# Antibody variants against a CHC2-type zinc finger protein

The target is a bacterial zinc finger CHC2-type domain-containing protein.

Target (residues written without a prefix): MGKCFSSQELYRLRNSIPIDSLIEKKLAIPSKISEGIFRFLCPLCNEFQTAVNPKTNLGRCFLCEKNFNPIDMVMEWQGIGFVDSVKYLQTILK

Starting Fv (heavy chain H: and light chain L:, each numbered sequentially): VH: QVQLQESGPGLVKPSQTLSLTCSFSGFSISSTSFAGGWIRQPSGKGLEWLAYIEYEDDKYYNPSLKSRLTISKDTSKNQVSLKITSVTAADTAVYFCARGYYGAFDYWGQGTLVTVSS VL: DIQMTQSTSSLSASVGDRVTITCRASQRIYKDLAWYQQKPGKAVKLLIYHSDNLQSGVPSRFSGSGSGTDYTLTISSLQQEDFATYFCQQGYGNSYTFGQGTKLEIK

Co-folded model of the target and the binder:
Amino acid sequence: MGKCFSSQELYRLRNSIPIDSLIEKKLAIPSKISEGIFRFLCPLCNEFQTAVNPKTNLGRCFLCEKNFNPIDMVMEWQGIGFVDSVKYLQTILK
Amino acid sequence: QVQLQESGPGLVKPSQTLSLTCSFSGFSISSTSFAGGWIRQPSGKGLEWLAYIEYEDDKYYNPSLKSRLTISKDTSKNQVSLKITSVTAADTAVYFCARGYYGAFDYWGQGTLVTVSS
Amino acid sequence: DIQMTQSTSSLSASVGDRVTITCRASQRIYKDLAWYQQKPGKAVKLLIYHSDNLQSGVPSRFSGSGSGTDYTLTISSLQQEDFATYFCQQGYGNSYTFGQGTKLEIK
Repeated sequence: MGKCFSSQELYRLRNSIPIDSLIEKKLAIPSKISEGIFRFLCPLCNEFQTAVNPKTNLGRCFLCEKNFNPIDMVMEWQGIGFVDSVKYLQTILK
Repeated sequence: QVQLQESGPGLVKPSQTLSLTCSFSGFSISSTSFAGGWIRQPSGKGLEWLAYIEYEDDKYYNPSLKSRLTISKDTSKNQVSLKITSVTAADTAVYFCARGYYGAFDYWGQGTLVTVSS
Repeated sequence: DIQMTQSTSSLSASVGDRVTITCRASQRIYKDLAWYQQKPGKAVKLLIYHSDNLQSGVPSRFSGSGSGTDYTLTISSLQQEDFATYFCQQGYGNSYTFGQGTKLEIK
């Protein structure tokens, strides 16, 4: 059988780190504060037309019209698959 | 740069209504991620959360004070307001407004002193 | 309400010291814990959110840790500008509550 992760573990990984901190501090994605909003470089289009929503813990690119949870962000920025992204997050969250 | 500034009456008589206004600059409260609130601090004492308002106009109040509190926002003026009815000497404090962020408050005003005295 | 207790009300230390300030919640708060710095006459400053995430613009000598009910703020090498009062705050419950504060004074 292939590697399996429980729904509870995936929920934990998506919600245990503020995505702005993952973006800026862990992945070192280019980011800035503009007009009081945390902006990150979109991993898909390389534009700063982005924001973070603290209520949902999602990053959004307004140009791509896509949301990224922490797992999505690791996948897209590092160019790695779902399993490796989950393992990365498990490592940095212990 | 996000800045918040409280405006209030300074002196209020007992039983009157205290009205406070928080003006935001460098950030629009029309942002869908907006949240803001009020915290007070009596002289030499700790911080007490009063109220919180979200972009969606959802409102949250300290349960011990809820019957006396009203929070609102005016997006056209980029302002958040708080009213406290039936004030007493126990309401004498420095009043802060602050922006919500991940269950915390990431930007605060400098505070405005309100004294309740006859 | 969730009560936040800072067991130390005052702490004396010297420039260069490692300082640890503790905060305990009356129930689990799932790392929904912030740390603030307050100096007289100045706006309150957020240092740490979600237990261990450093706020933008805060020096890296500040760090947070903890889970469950027990949380800590650490200053790895105390600077002159770090003498202030420090508050913890939980954001998990139906209301936000603050610890009573720890005043950090120069020895």

All structures and binding effects here are computed, not measured.

1. H:F27Q, H:E54D and L:H50F together make a poorer predicted binder than the starting design, our baseline. In that design, H:F27 in CDR-H1 rests against G36 and I37, H:E54 in CDR-H2 forms a salt bridge with K55, and L:H50 in CDR-L2 lies against S16 and P18. Aspartate keeps the charge but shortens the reach, while the other mutations alter polarity. The candidate cannot be placed reliably on the target, so its contacts are unknown.

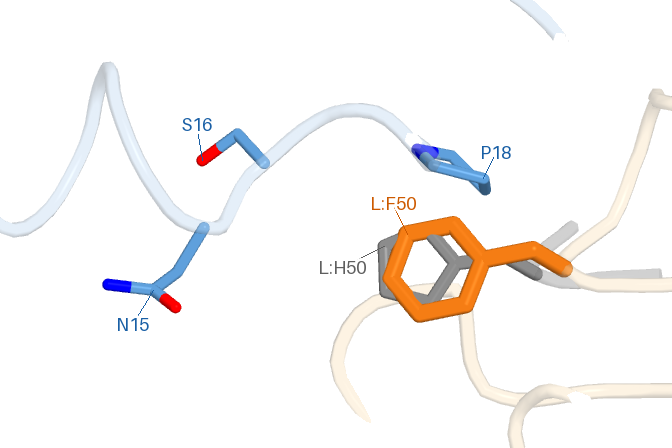
L:H50F beside N15, S16 and P18, with the old side chain gray, the new one orange and target residues blue. Throughout, dashed lines are the polar contacts of just the one model drawn; the discussion ignores those that don't recur across predictions.

2. Pairing H:Y102F with L:N53R is predicted to weaken binding greatly. H:Y102 in CDR-H3 touches P18 and P54 and hydrogen-bonds to N57, while L:N53 in CDR-L2 touches P18 and hydrogen-bonds to S21. Phenylalanine keeps the ring without its hydroxyl, whereas arginine puts a long, charged chain where a small amide fits. The latter looks more disruptive, but no dependable pose is available to show it.

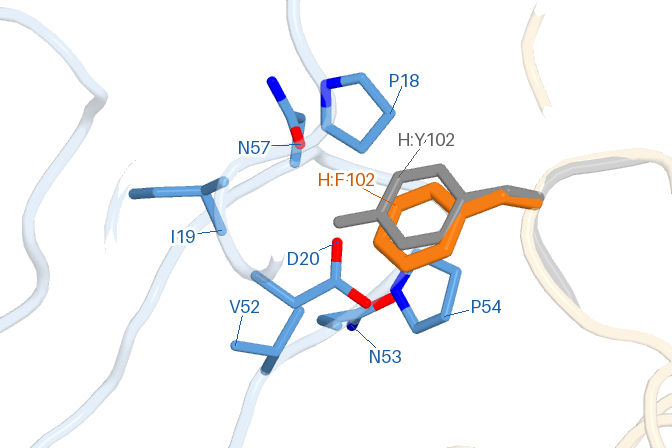
H:Y102F overlaid on the baseline pose, near P18, P54 and N57.

3. H:S31M with H:Y101I gives a large predicted loss. H:S31 in CDR-H1 only grazes I37, but H:Y101 in CDR-H3 lies against D20 and P54 and hydrogen-bonds to D20. Isoleucine offers neither the flat ring nor the hydroxyl, a plausible cause, although the binding mode is uncertain and methionine may contribute.

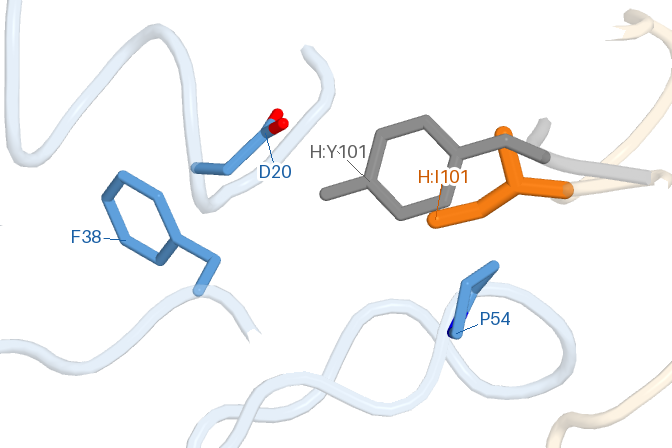
H:Y101I on the baseline pose, with D20, F38 and P54.

4. The candidate carrying H:Y101R, L:Y49V and L:N53V is expected to be a much weaker binder. Framework residue L:Y49 normally covers P18 and joins H:Y101 in hydrogen-bonding to D20. Valine side chains cannot supply the light chain's bonds to D20 and S21. Arginine could in principle pair with D20, but no convincing complex emerges.

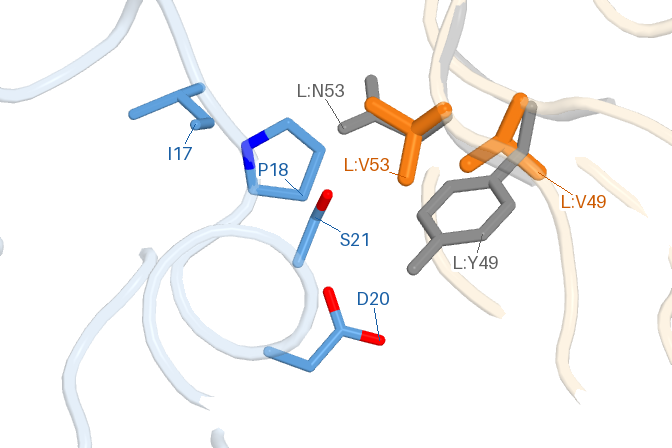
L:N53V and L:Y49V on the baseline pose, facing P18, D20 and S21.

5. Combining H:E56Y, H:R99H and H:Y102D yields a far poorer predicted binder. H:E56 in CDR-H2 loses the charge that pairs with K55, and histidine may not reach the G36 backbone as H:R99 in CDR-H3 does. Aspartate at H:102 replaces a ring between prolines with a charge near the acidic D20. Any of these could hurt, and the pose is too uncertain to separate them.

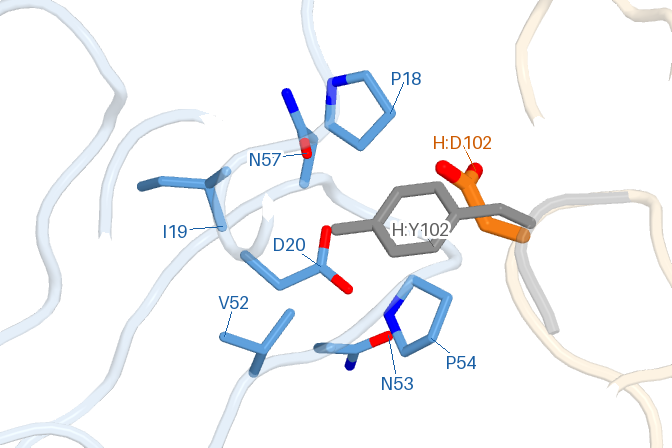
H:Y102D set into the baseline pose among P18, D20, P54 and N57.

6. H:E56D, L:Y49P and L:L54W are predicted to weaken binding sharply. Proline removes the tyrosine that meets P18 and D20, and may distort the backbone leading into CDR-L2. Within that loop, bulky tryptophan replaces a leucine that only brushes K25, while the acid facing K55 from H:56 gets shorter. Where the new side chains settle is unresolved.

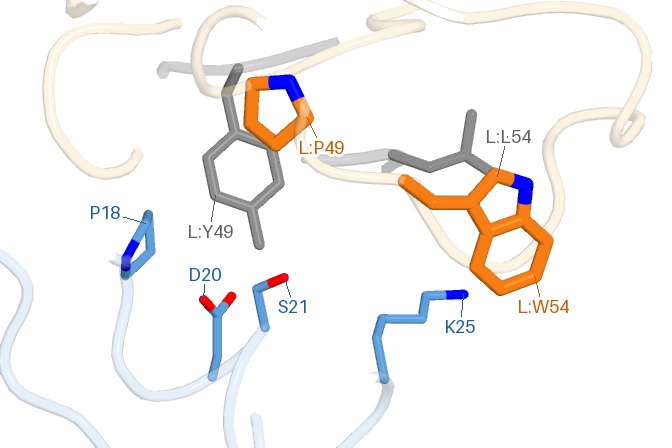
L:Y49P and L:L54W on the baseline pose, near P18, D20 and K25.

7. With H:Y102L, L:H50Y and L:N53R, the predicted loss is large. All the replaced residues touch P18. Leucine lacks the aromatic face that suits proline, and both light-chain side chains grow, so the fit around P18 may be spoiled. That is an inference, since the candidate has no trustworthy pose.

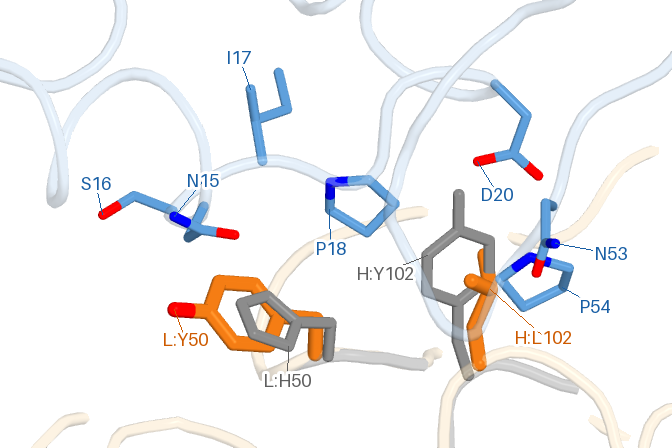
H:Y102L and L:H50Y overlaid on the baseline pose around S16, P18 and P54.

8. H:E54W plus L:H50Q is expected to be a far weaker binder. Tryptophan cannot keep the salt bridge to K55, and glutamine replaces the ring against S16 and P18 with a flexible amide. Without a reliable complex, neither can be singled out, and the starting design remains the baseline.

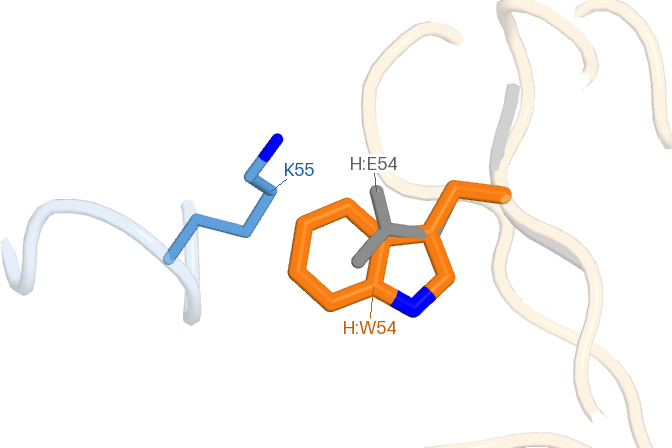
H:E54W on the baseline pose, next to K55.

9. H:F27T and H:T32Y bring a large predicted gain and become part of the baseline. Threonine at H:32 in CDR-H1 has no steady contact, but tyrosine reaches A51, V52, N53, R60 and F62, a patch lying mostly on strands. H:T27 trades packing on G36 and I37 for a hydrogen bond to the E35 backbone. H:S33 now bonds to target N53 and the L:L54 backbone to K25, while H:V2 and H:G26 let go of G36. The surface covered by the new ring is an attractive explanation, though the mutations arrive together.

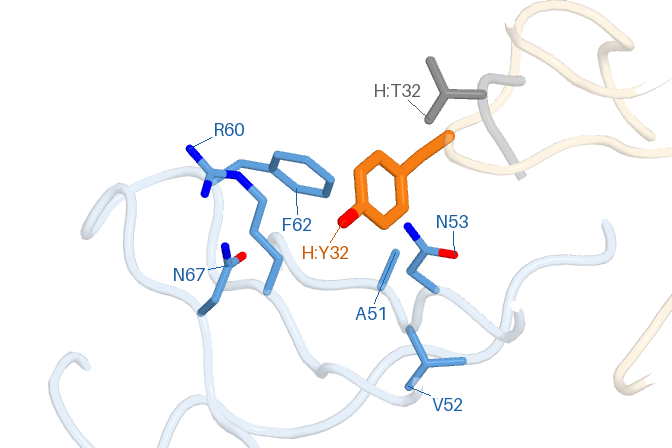
H:T32Y with A51, V52, N53, R60, F62 and N67.

10. Adding H:S33N and L:H50Y is predicted to weaken binding. Asparagine in CDR-H1 retains serine's packing and hydrogen bond with target N53. Tyrosine keeps the P18 contact, adds S16 and bonds to the N15 backbone. These contacts do not explain the loss, and the baseline stands.

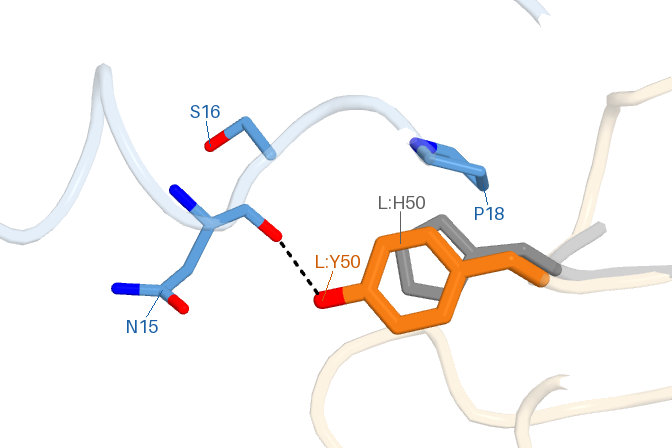
L:H50Y alongside N15, S16 and P18.

11. H:T27V with H:Y101P makes a much poorer predicted binder. Valine has threonine's shape without the hydroxyl that can bond to the E35 backbone. Proline removes the tyrosine spanning D20 and P54 and constrains CDR-H3, probably the greater cost, though the candidate finds no clear placement.

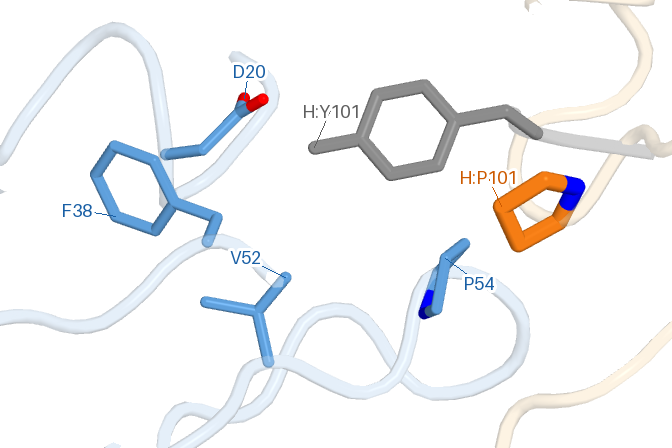
H:Y101P on the baseline pose, near D20, F38, V52 and P54.

12. H:T27F and H:S33N produce a predicted loss. The restored phenylalanine returns to G36 and I37 and gives up the E35 bond, while asparagine touches target N53 without bonding to it. H:Y32 also loses A51, V52 and R60, suggesting that its neighbours govern how well it seats. H:S33N is shared with candidate 10 but is isolated in neither.

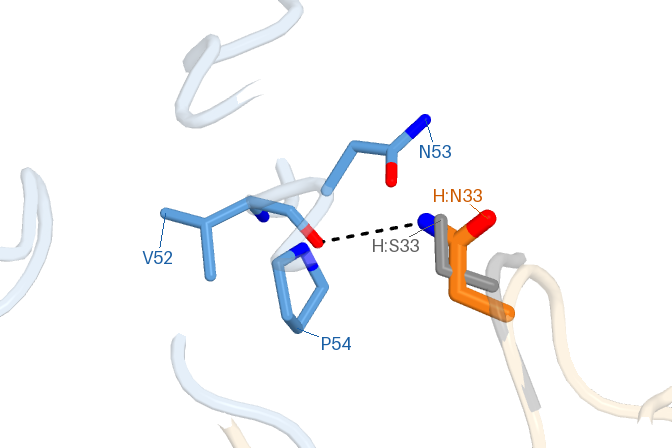
H:S33N beside V52, N53 and P54.

13. Introducing H:Y32T, H:S33T and L:H50I is predicted to weaken binding severely. Threonine is probably too short to cover the patch under H:Y32. The other mutations add a methyl group beside target N53 and remove a ring from P18. The resulting pose is too doubtful to apportion the effect.

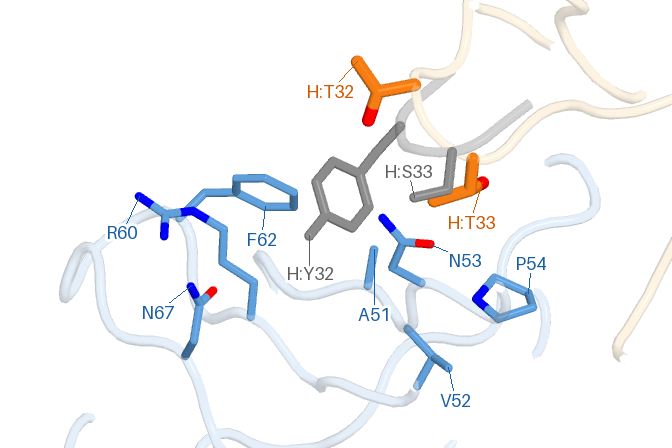
H:Y32T and H:S33T with A51, V52, N53, R60 and F62.

14. The candidate with H:Y102F, L:Y30N and L:Y96L is a better predicted binder, and all three mutations carry forward. Phenylalanine gives up hydrogen bonds to N57 and the I19 backbone, keeps P18 and P54, and adds packing against D20 and V52. L:Y49 also settles against D20. The hydroxyl thus seems dispensable here, which casts suspicion on L:N53R in candidate 2, albeit on a different baseline. Neither L:30 in CDR-L1 nor L:96 in CDR-L3 makes steady target contact before or after, but indirect effects remain possible.

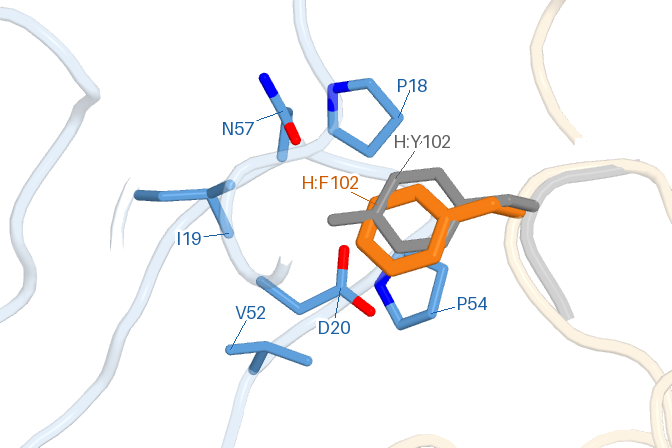
H:Y102F among P18, I19, D20, V52, P54 and N57.

15. H:Y32M, H:F102I and L:N53V lead to a large predicted loss. Methionine and isoleucine are hydrophobic, but lack the flat faces presented to the strand patch and to P18 and P54. Valine cannot replace the amide's bond to S21. Hydrophobicity alone may not suffice, although the new contacts cannot be read with confidence.

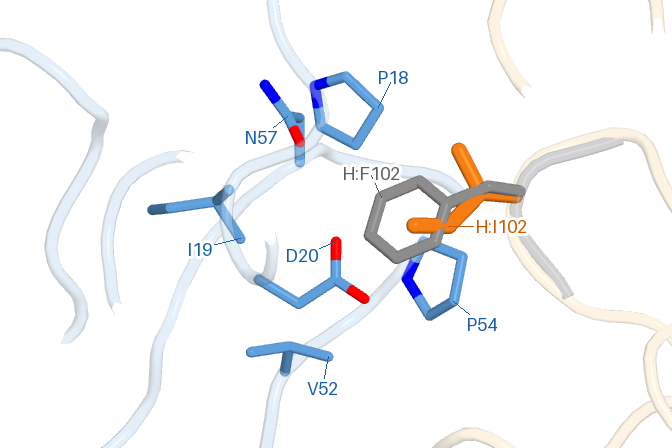
H:F102I on the baseline pose, near P18, D20, V52 and P54.

16. With H:Y32S, H:F102E and L:H50Y, the antibody is expected to be a much weaker binder. Serine would leave the strand patch largely uncovered, glutamate would bring negative charge close to D20, and tyrosine enlarges the ring beside S16 and P18. No credible pose confirms these readings, and the baseline is kept.

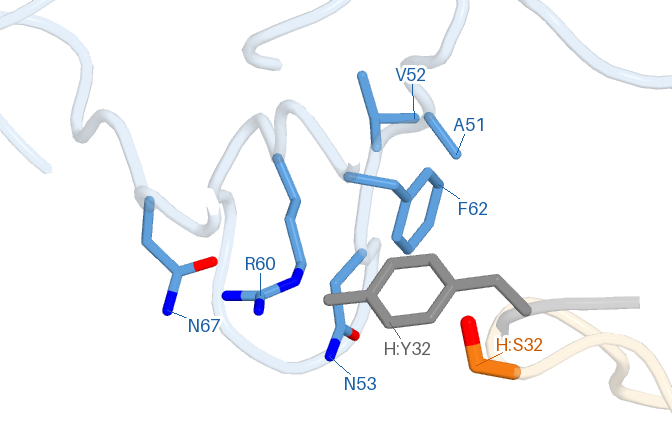
H:Y32S on the baseline pose, facing A51, V52, N53, R60 and F62.

Candidate 14 is the best overall, carrying H:F27T, H:T32Y, H:Y102F, L:Y30N and L:Y96L. It is a far better predicted binder than the start, with an interface modelled at moderate confidence.

Final sequence: VH: QVQLQESGPGLVKPSQTLSLTCSFSGTSISSYSFAGGWIRQPSGKGLEWLAYIEYEDDKYYNPSLKSRLTISKDTSKNQVSLKITSVTAADTAVYFCARGYFGAFDYWGQGTLVTVSS VL: DIQMTQSTSSLSASVGDRVTITCRASQRINKDLAWYQQKPGKAVKLLIYHSDNLQSGVPSRFSGSGSGTDYTLTISSLQQEDFATYFCQQGYGNSLTFGQGTKLEIK

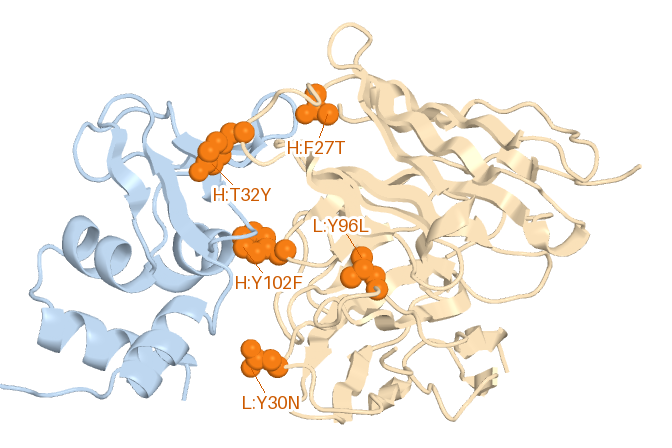
The final complex, with the target pale blue, the binder pale orange and side chains that differ from the start as orange spheres.

The predictions favor aromatic side chains at the heart of this interface: tyrosine at H:32 over A51, V52, N53, R60 and F62, phenylalanine at H:102 against P18, V52 and P54, and tyrosines at H:101 and L:49 to hydrogen-bond with D20. Around them, the preferred design has compact polar residues, with H:T27 at the E35 backbone, H:S33 against target N53, L:H50 at S16 and P18, and L:N53 bonding to S21. H:R99 reaches the G36 backbone, and CDR-H2 acids, finally H:E54 and H:D58, pair with K55.

The predictions disfavor replacing those central rings with small, aliphatic or charged residues or with proline, enlarging H:33, replacing L:H50 or L:N53, and removing or shortening the acids near K55. Since every candidate combines mutations, these preferences are inferred from patterns across the series.